The target is a pectinesterase inhibitor domain-containing protein from yellow lupin, Lupinus luteus. Its site is a largely helical surface, formed by segments near the two ends of the chain, where aliphatic and aromatic side chains lie among polar and charged ones. The starting binder is a 67-residue minibinder with three helices. All structures and effects on binding described here are computed, not measured.

Target sequence: MSLKSIICLVEEPGGAKGADLVSLGNYTIEVVFGNITNTIKLIKSLIAHSGNDPKAQSHYKECLALIGGESGSFGDIIDTQKHFEARDYYGVSTSASSVIANIEYCISGEDPEDPPYPDKSNLPRYARFIEQVVDIILVISNFLKQE

Starting binder sequence: MKEYKEKVEEVKKEFIEKLKKPNSSGMESIIAEFKKIPPESEEDYFVQQEAFIDLIIEYLEELEKEK

Co-folded model of the target and the binder:
């Protein structure tokens, strides 16, 4: 039995699909906040444990700015929340896409001709997870635009 | 990864069974159940989050089919 089947079983007839999507969108944004916060903690730990590896330190300090900065993914998800609360779903699409772009800069680098940093830590796993959850926000936003 | 993927499916099934109970109503009740799952390890964290993502993606895919 799927999640949709359970929702259909427990909702009153004529339930508001839009209200369910708004609730899911709000929660999904909360999940992104939590995952970004955990990723920032991970990056700070990676910087602290880089020891005498200046390439690792430089890489992780750049990632901290891209993900944890006011102009990075953290700032972008704050803007996403504000747009979502204002029912500005076009604004949501723009700011949520910026969350992903800043994560990609960390993981893949700004120069597409350079190879990605060979990261053996859990940072790429955390980063890909954020991207997946942000994609859910984009899908929800597209549904809500049509209502 | 056999053990990880099996753990994710197991968490999805356990979550679905919890939602079949009376008085589970609407998306907000489902969200409340997601919030009750504290991770006990980093692996639990990823398993629980992936189960969440899988269920929500399946839900959205079913909605898309109704368009």
């Amino acid at each position: 039995m799927s999640l949709k089947s359970i929702i259909c079983l427990v909702e009153e007839p004529g339930g508001a699909k839009g209200a369910d999507l708004v609730s899911l969108g709000n929660y999904t944004i909360e999940v992104v906040f939590g995952n970004i916060t955990n990723t920032i903690k991970l990056i700070k730990s990676l910087i602290a444990h880089s020891g005498n590896d200046p390439k690792a330190q430089s890489h992780y300090k750049e990632c901290l700015a891209l993900i944890g900065g006011e102009s990075g993914s953290f700032g972008d998800i704050i803007d996403t929340q504000k747009h979502f609360e204002a029912r500005d779903y076009y604004g949501v699409s723009t700011s949520a896409s910026s969350v992903i772009a800043n994560i990609e800069y960390c993981i893949s680098g700004e120069d597409p001709e350079d190879p990605p940093y060979p990261d053996k830590s859990n940072l790429p796993r955390y980063a890909r997870f954020i991207e997946q959850v942000v994609d859910i926000i984009l899908v929800i936003s597209n549904f809500l635009k049509q209502e | 990864m056999k053990e990880y993927k099996e753990k994710v499916e197991e968490v999805k099934k356990e979550f679905i069974e919890k939602l079949k109970k009376p008085n589970s109503s609407g998306m907000e009740s489902i969200i409340a159940e997601f919030k009750k799952i504290p991770p006990e390890s980093e692996e639990d964290y990823f398993v629980q989050q992936e189960a969440f993502i899988d269920l929500i993606i399946e839900y959205l895919e079913e909605l898309e089919k109704e368009k």

The first candidate combines Y4L and L60F. The binder's Tyr4, in helix 1, grazes the target's Arg125, while Leu60, in helix 3, rests against target residues Val139, Ile140 and Phe143. Predicted binding with these edits worsens relative to the starting design, which remains the current lead. Leu4 makes no stable contact, Phe60 loses the target's Ile140, and the binder shifts position. The ring may fit this hydrophobic patch less well than leucine.

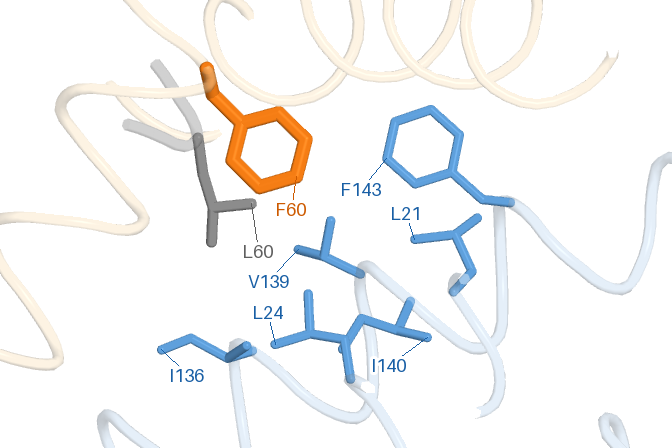
L60F near target Val139, Ile140 and Phe143, with the old side chain gray, the new one orange and target residues blue. Dashes in these pictures mark polar contacts in a single prediction; the description keeps to bonds found in a majority of the models.

F52W and L60G both alter helix 3, where Phe52 lies against the target's Tyr27 and Val31 and Leu60 covers the patch around the target's Ile140. Here the edits lower predicted binding. Trp52 keeps its partners and also reaches the target's Val133, but Gly60 has no lasting contact. Glycine leaves the patch uncovered and tends to destabilize helices, which could outweigh anything the larger ring adds.

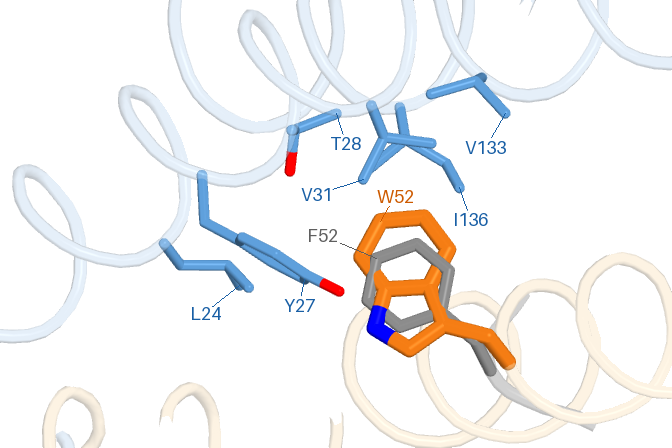
F52W with target Tyr27, Val31 and Val133.

Another candidate pairs Y4R with F52L, replacing the tyrosine beside the target's Arg125 and the ring on its Tyr27 and Val31. For binding to the target, the pair is predicted to be detrimental. Arg4 brings a positive charge close to that of Arg125, and Leu52 no longer reaches Val31. Repulsion and reduced packing are both plausible causes.

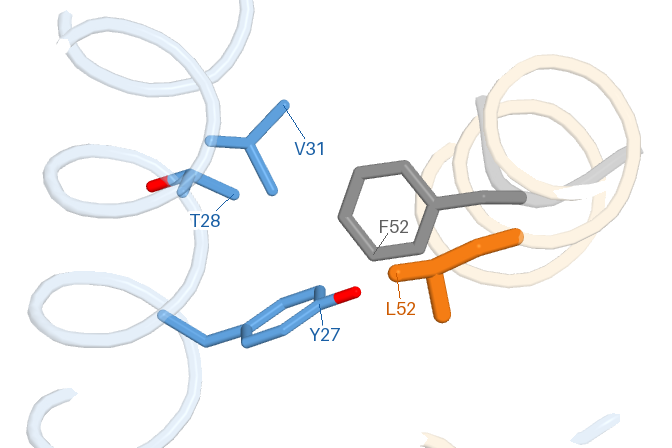
F52L with target Tyr27, Thr28 and Val31.

L19K changes a helix 1 leucine that meets the target's Ile6, and L60I rebranches the side chain on its Val139, Ile140 and Phe143. Carrying these edits, the design is expected to be a weaker binder than the current lead. Lys19 finds no steady partner, and Ile60 loses the target's Ile140, as phenylalanine does. Shape may therefore matter at position 60 as well as hydrophobicity.

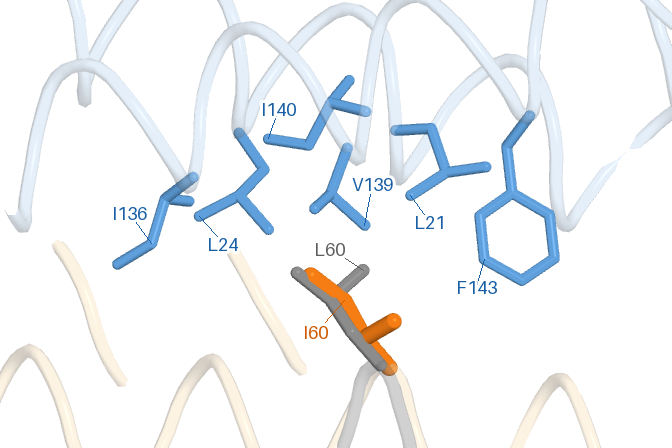
L60I with target Val139, Ile140 and Phe143.

G26L adds a side chain to a loop glycine that just brushes the target's Val10 and Glu11, while F34I replaces a helix 2 ring lying on the target's Tyr27. What they produce in the model is weaker binding. Leu26 meets the target's Ile6 and Val10, and Ile34 retains Tyr27, but the binder's Ile30 loses the target's Leu3 and Ile7. The added packing may come at the cost of how helix 2 sits.

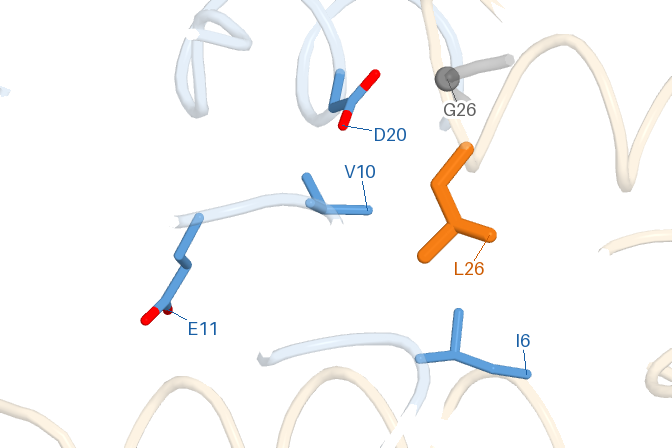
G26L with target Ile6, Val10 and Glu11.

E42L and E64M remove acidic residues from helix 3. Glu42 hydrogen bonds to the target's Asn122 and Tyr126, whereas Glu64 only skims its Phe143. Computed binding with these edits worsens. Leu42 rests on Tyr126, but its side chain cannot hydrogen bond, and Met64 has no stable contact. The lost polar interactions are a likely cost.

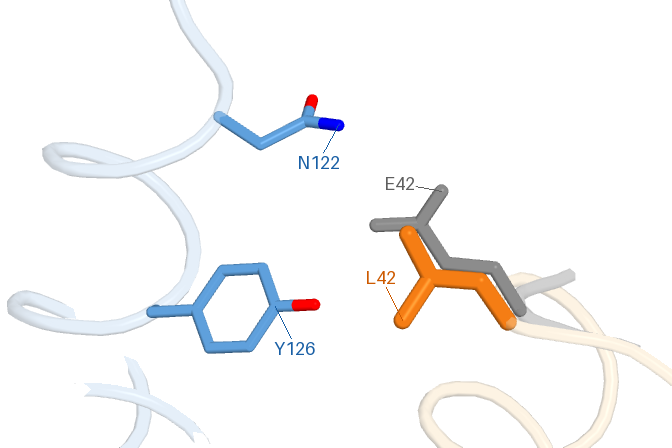
E42L with target Asn122 and Tyr126.

E28N alters a helix 2 residue that grazes the target's Ser23. It comes with K67R at the binder's terminus, where lysine lies against the target's Phe143 and hydrogen bonds to Gln146. Here the edits raise predicted binding, and this candidate becomes the current lead. Asn28 hydrogen bonds to Ser23, Arg67 preserves the lysine's interactions, and the binder's Tyr4 gains a hydrogen bond to the target's Arg125. The short amide may suit the serine better than glutamate does, although neither edit is tested alone.

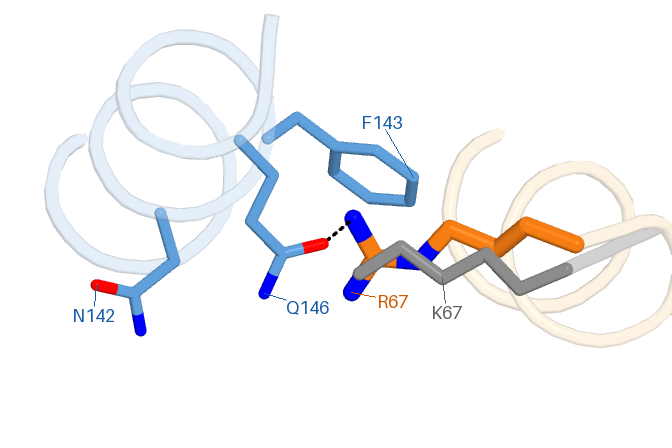
K67R with target Asn142, Phe143 and Gln146.

With E28N and K67R carried forward, a candidate introduces M27Q and L60Y. Met27, in helix 2, contacts the target's Asp20 and Leu24, and Leu60 occupies the patch around its Ile140. For binding to the target, the combination is predicted to be strongly detrimental. No reliable arrangement of the complex emerges, so new contacts cannot be assigned. Both edits put polar groups near hydrophobic surface, which may be costly.

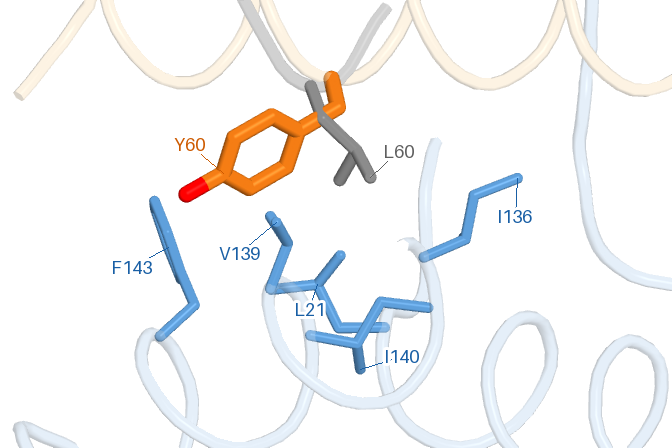
L60Y with target Val139, Ile140 and Phe143.

I16V and E42D each shorten a side chain. Ile16, in helix 1, touches the target's Leu3 and Ile6, while Glu42 hydrogen bonds to its Asn122 and Tyr126 and also lies against that ring. Carrying both, the design is modelled as a much weaker binder than the current lead. Val16 exchanges the target's Leu3 for Met1, and Asp42 keeps only the hydrogen bond to Tyr126. Reach may matter even when chemistry is conserved.

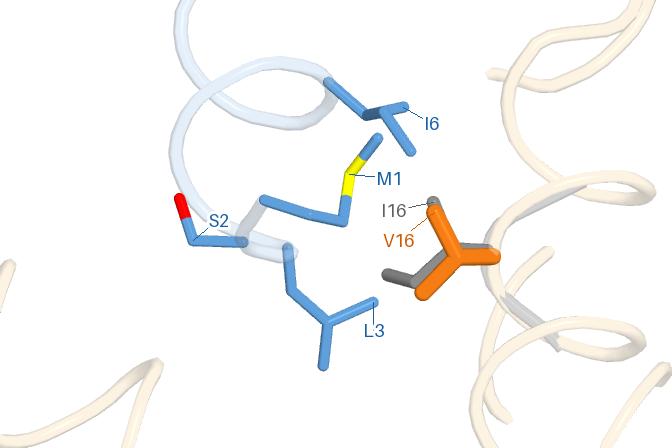
I16V with target Met1, Leu3 and Ile6.

Y4D replaces the tyrosine that now stacks against and hydrogen bonds to the target's Arg125. L63I changes a helix 3 leucine touching the target's Lys4 and Phe143. What this pair produces is weaker predicted binding. Asp4 makes no steady contact despite its complementary charge, and Ile63 retains only Phe143. New salt bridges from the binder's Glu3 to the target's Arg125 and Arg128 apparently do not compensate.

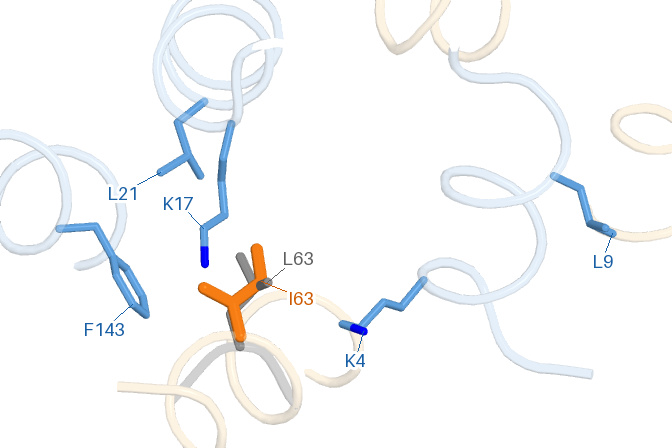
L63I with target Lys4 and Phe143.

Y45L and F52Y act on helix 3 rings. Tyr45 hydrogen bonds to the target's Asn35 and lies on its Tyr126, while Phe52 meets its Tyr27 and Val31. Modelled binding with these edits worsens. Leu45 merely brushes the target's Asn38, and Tyr52 scarcely reaches Tyr27. Leucine lacks the hydroxyl for hydrogen bonding at position 45, while an added hydroxyl may be hard to accommodate at 52.

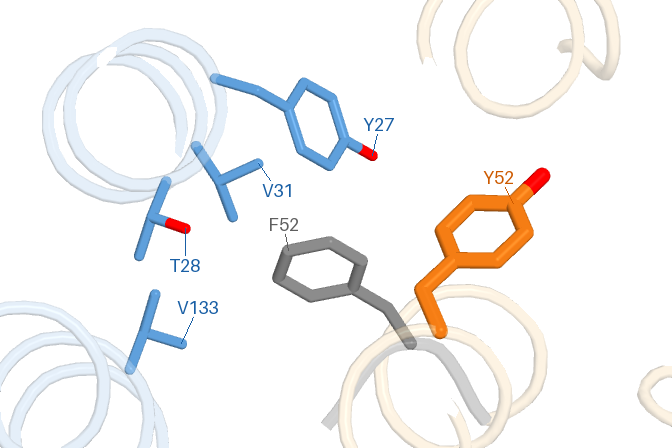
F52Y with target Tyr27 and Val31.

I57T and L63Y lie farther along helix 3, where Ile57 touches the target's Ile136 and Leu63 its Lys4 and Phe143. Here the edits raise computed binding, making this candidate the current lead. Thr57 only grazes Ile136, but Tyr63 packs against the target's Lys17, Leu21 and Phe143 and hydrogen bonds to its Glu147. The binder's Glu64 also settles on Phe143. A ring with a polar tip plausibly suits this mixed surface, though the two edits cannot be separated.

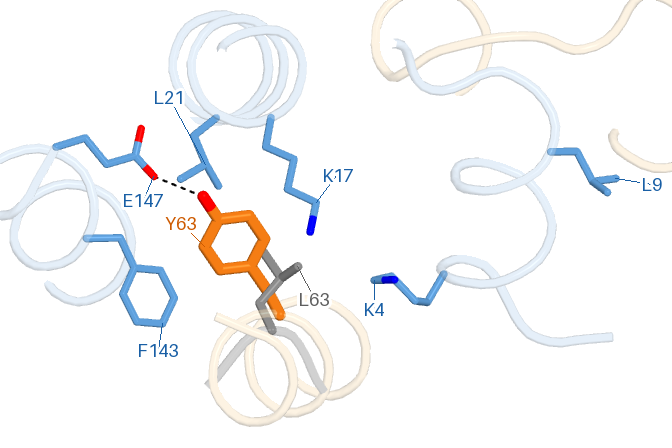
L63Y with target Lys17, Leu21, Phe143 and Glu147.

Keeping I57T and L63Y, another candidate adds M27R and Y59I. Met27 contacts the target's Leu24 and Asp20, hydrogen bonding to the latter through the backbone, and Tyr59 in helix 3 spans the target's Lys4, Ile7 and Leu24. For binding to the target, the pair is predicted to be highly detrimental. Arg27 only skims the target's Ser23 and Asn26, and Ile59 contacts its Ile6 instead. Both withdraw from Leu24, suggesting a loss of central hydrophobic packing.

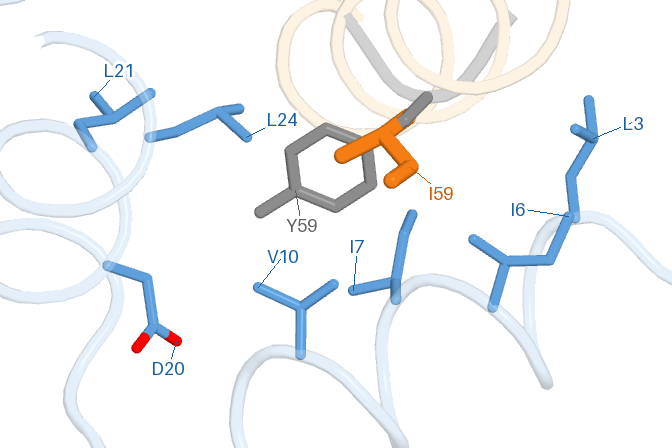
Y59I with target Ile6, Ile7 and Leu24.

L19A trims the leucine on the target's Ile6, and S41T changes a loop serine with no stable target contact. Carrying these edits, the design is expected to bind more weakly than the current lead. Ala19 just brushes the target's Leu9, Thr41 remains unengaged, and the binder's Asn28 loses its hydrogen bond to the target's Ser23. As with lysine at position 19, losing Ile6 offers a likely explanation.

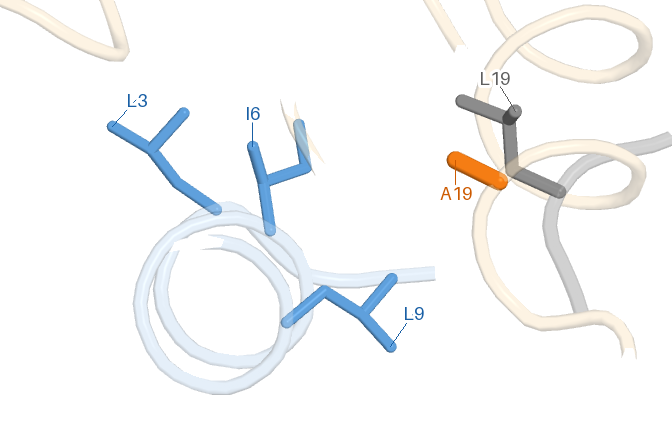
L19A with target Leu3, Ile6 and Leu9.

F34M replaces the ring on the target's Tyr27, and Q49N shortens a helix 3 glutamine that hydrogen bonds to the target's Asn35 and lies against its Phe129. What they produce is much weaker predicted binding. Both new residues keep their partners, so their own contacts do not explain the drop. Elsewhere, the binder's Ile16 and Ile30 lose the target's Leu3, and Ile30 also loses Ile7, which may reflect poorer seating.

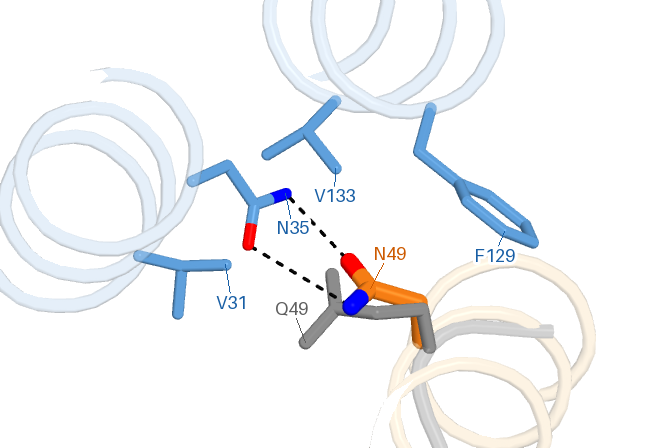
Q49N with target Val31, Asn35, Phe129 and Val133.

Q49N is also combined with E64K, altering the glutamine on the target's Asn35 and Phe129 and reversing a charge beside its Phe143. Predicted binding with these edits worsens. Asn49 and Lys64 preserve those contacts, and the binder's Arg67 even gains a salt bridge to the target's Glu147. The contacts leave this result unexplained.

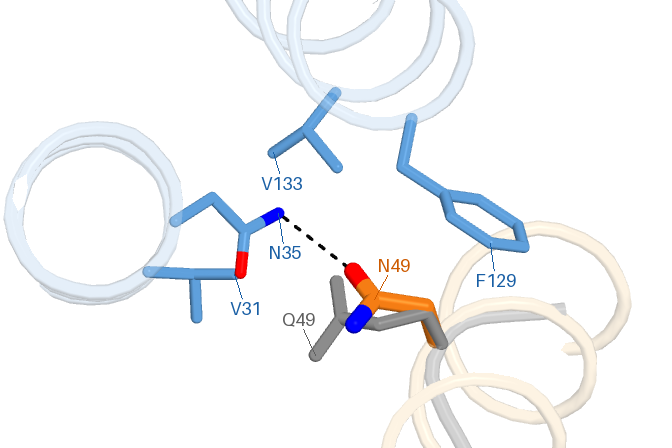
Q49N beside target Asn35 and Phe129.

M27V accompanies Q49N in a further candidate, changing the methionine on the target's Asp20 and Leu24 along with the glutamine on its Asn35 and Phe129. Here the edits lower modelled binding. Val27 keeps its packing but loses the backbone hydrogen bond to Asp20, while Asn49 retains its partners. Every candidate containing Q49N falls short, which suggests that glutamine's length is useful, although the edit never appears alone.

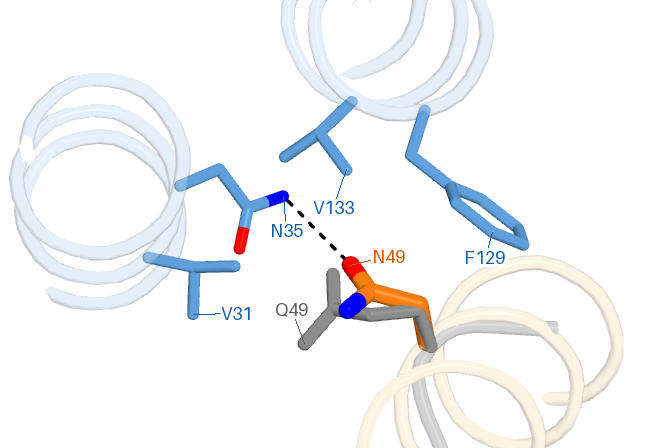
Q49N among target Val31, Asn35, Phe129 and Val133.

The best design overall carries E28N, I57T, L63Y and K67R. It is predicted to bind far better than the starting design, with a confidently modelled interface.

Final binder sequence: MKEYKEKVEEVKKEFIEKLKKPNSSGMNSIIAEFKKIPPESEEDYFVQQEAFIDLITEYLEEYEKER

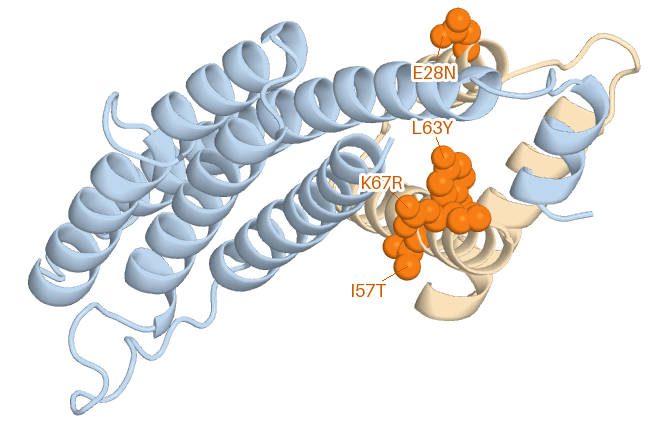
The final complex, with the target pale blue, the binder pale orange and side chains that differ from the start shown as orange spheres.

Because the edits come in pairs, preferences at single positions remain inferences. The predictions favor a well-fitted hydrophobic center: leucine at binder position 60 for the target's Val139, Ile140 and Phe143, phenylalanine at 34 and 52 for its Tyr27, and methionine at 27 with tyrosine at 59 around its Leu24. The binder's Ile16, Leu19 and Ile30 cover the target's amino-terminal helix, while Phe46, Ile53 and Ile56, never varied, pack along its carboxy-terminal one.

Around this center, the predictions favor polar groups of suitable reach. These are the binder's Tyr4 for the target's Arg125, Asn28 for Ser23, Glu42 for Asn122 and Tyr126, and Tyr45 and Gln49 for Asn35. At the far end of helix 3, they favor tyrosine at 63, joining nonpolar packing to a hydrogen bond with the target's Glu147, with arginine at 67 beside its Phe143 and Gln146. They argue against shortening the residues at binder positions 16, 19, 42 and 49, reshaping those at 27, 52 and 60, or placing positive charge next to the target's Arg125.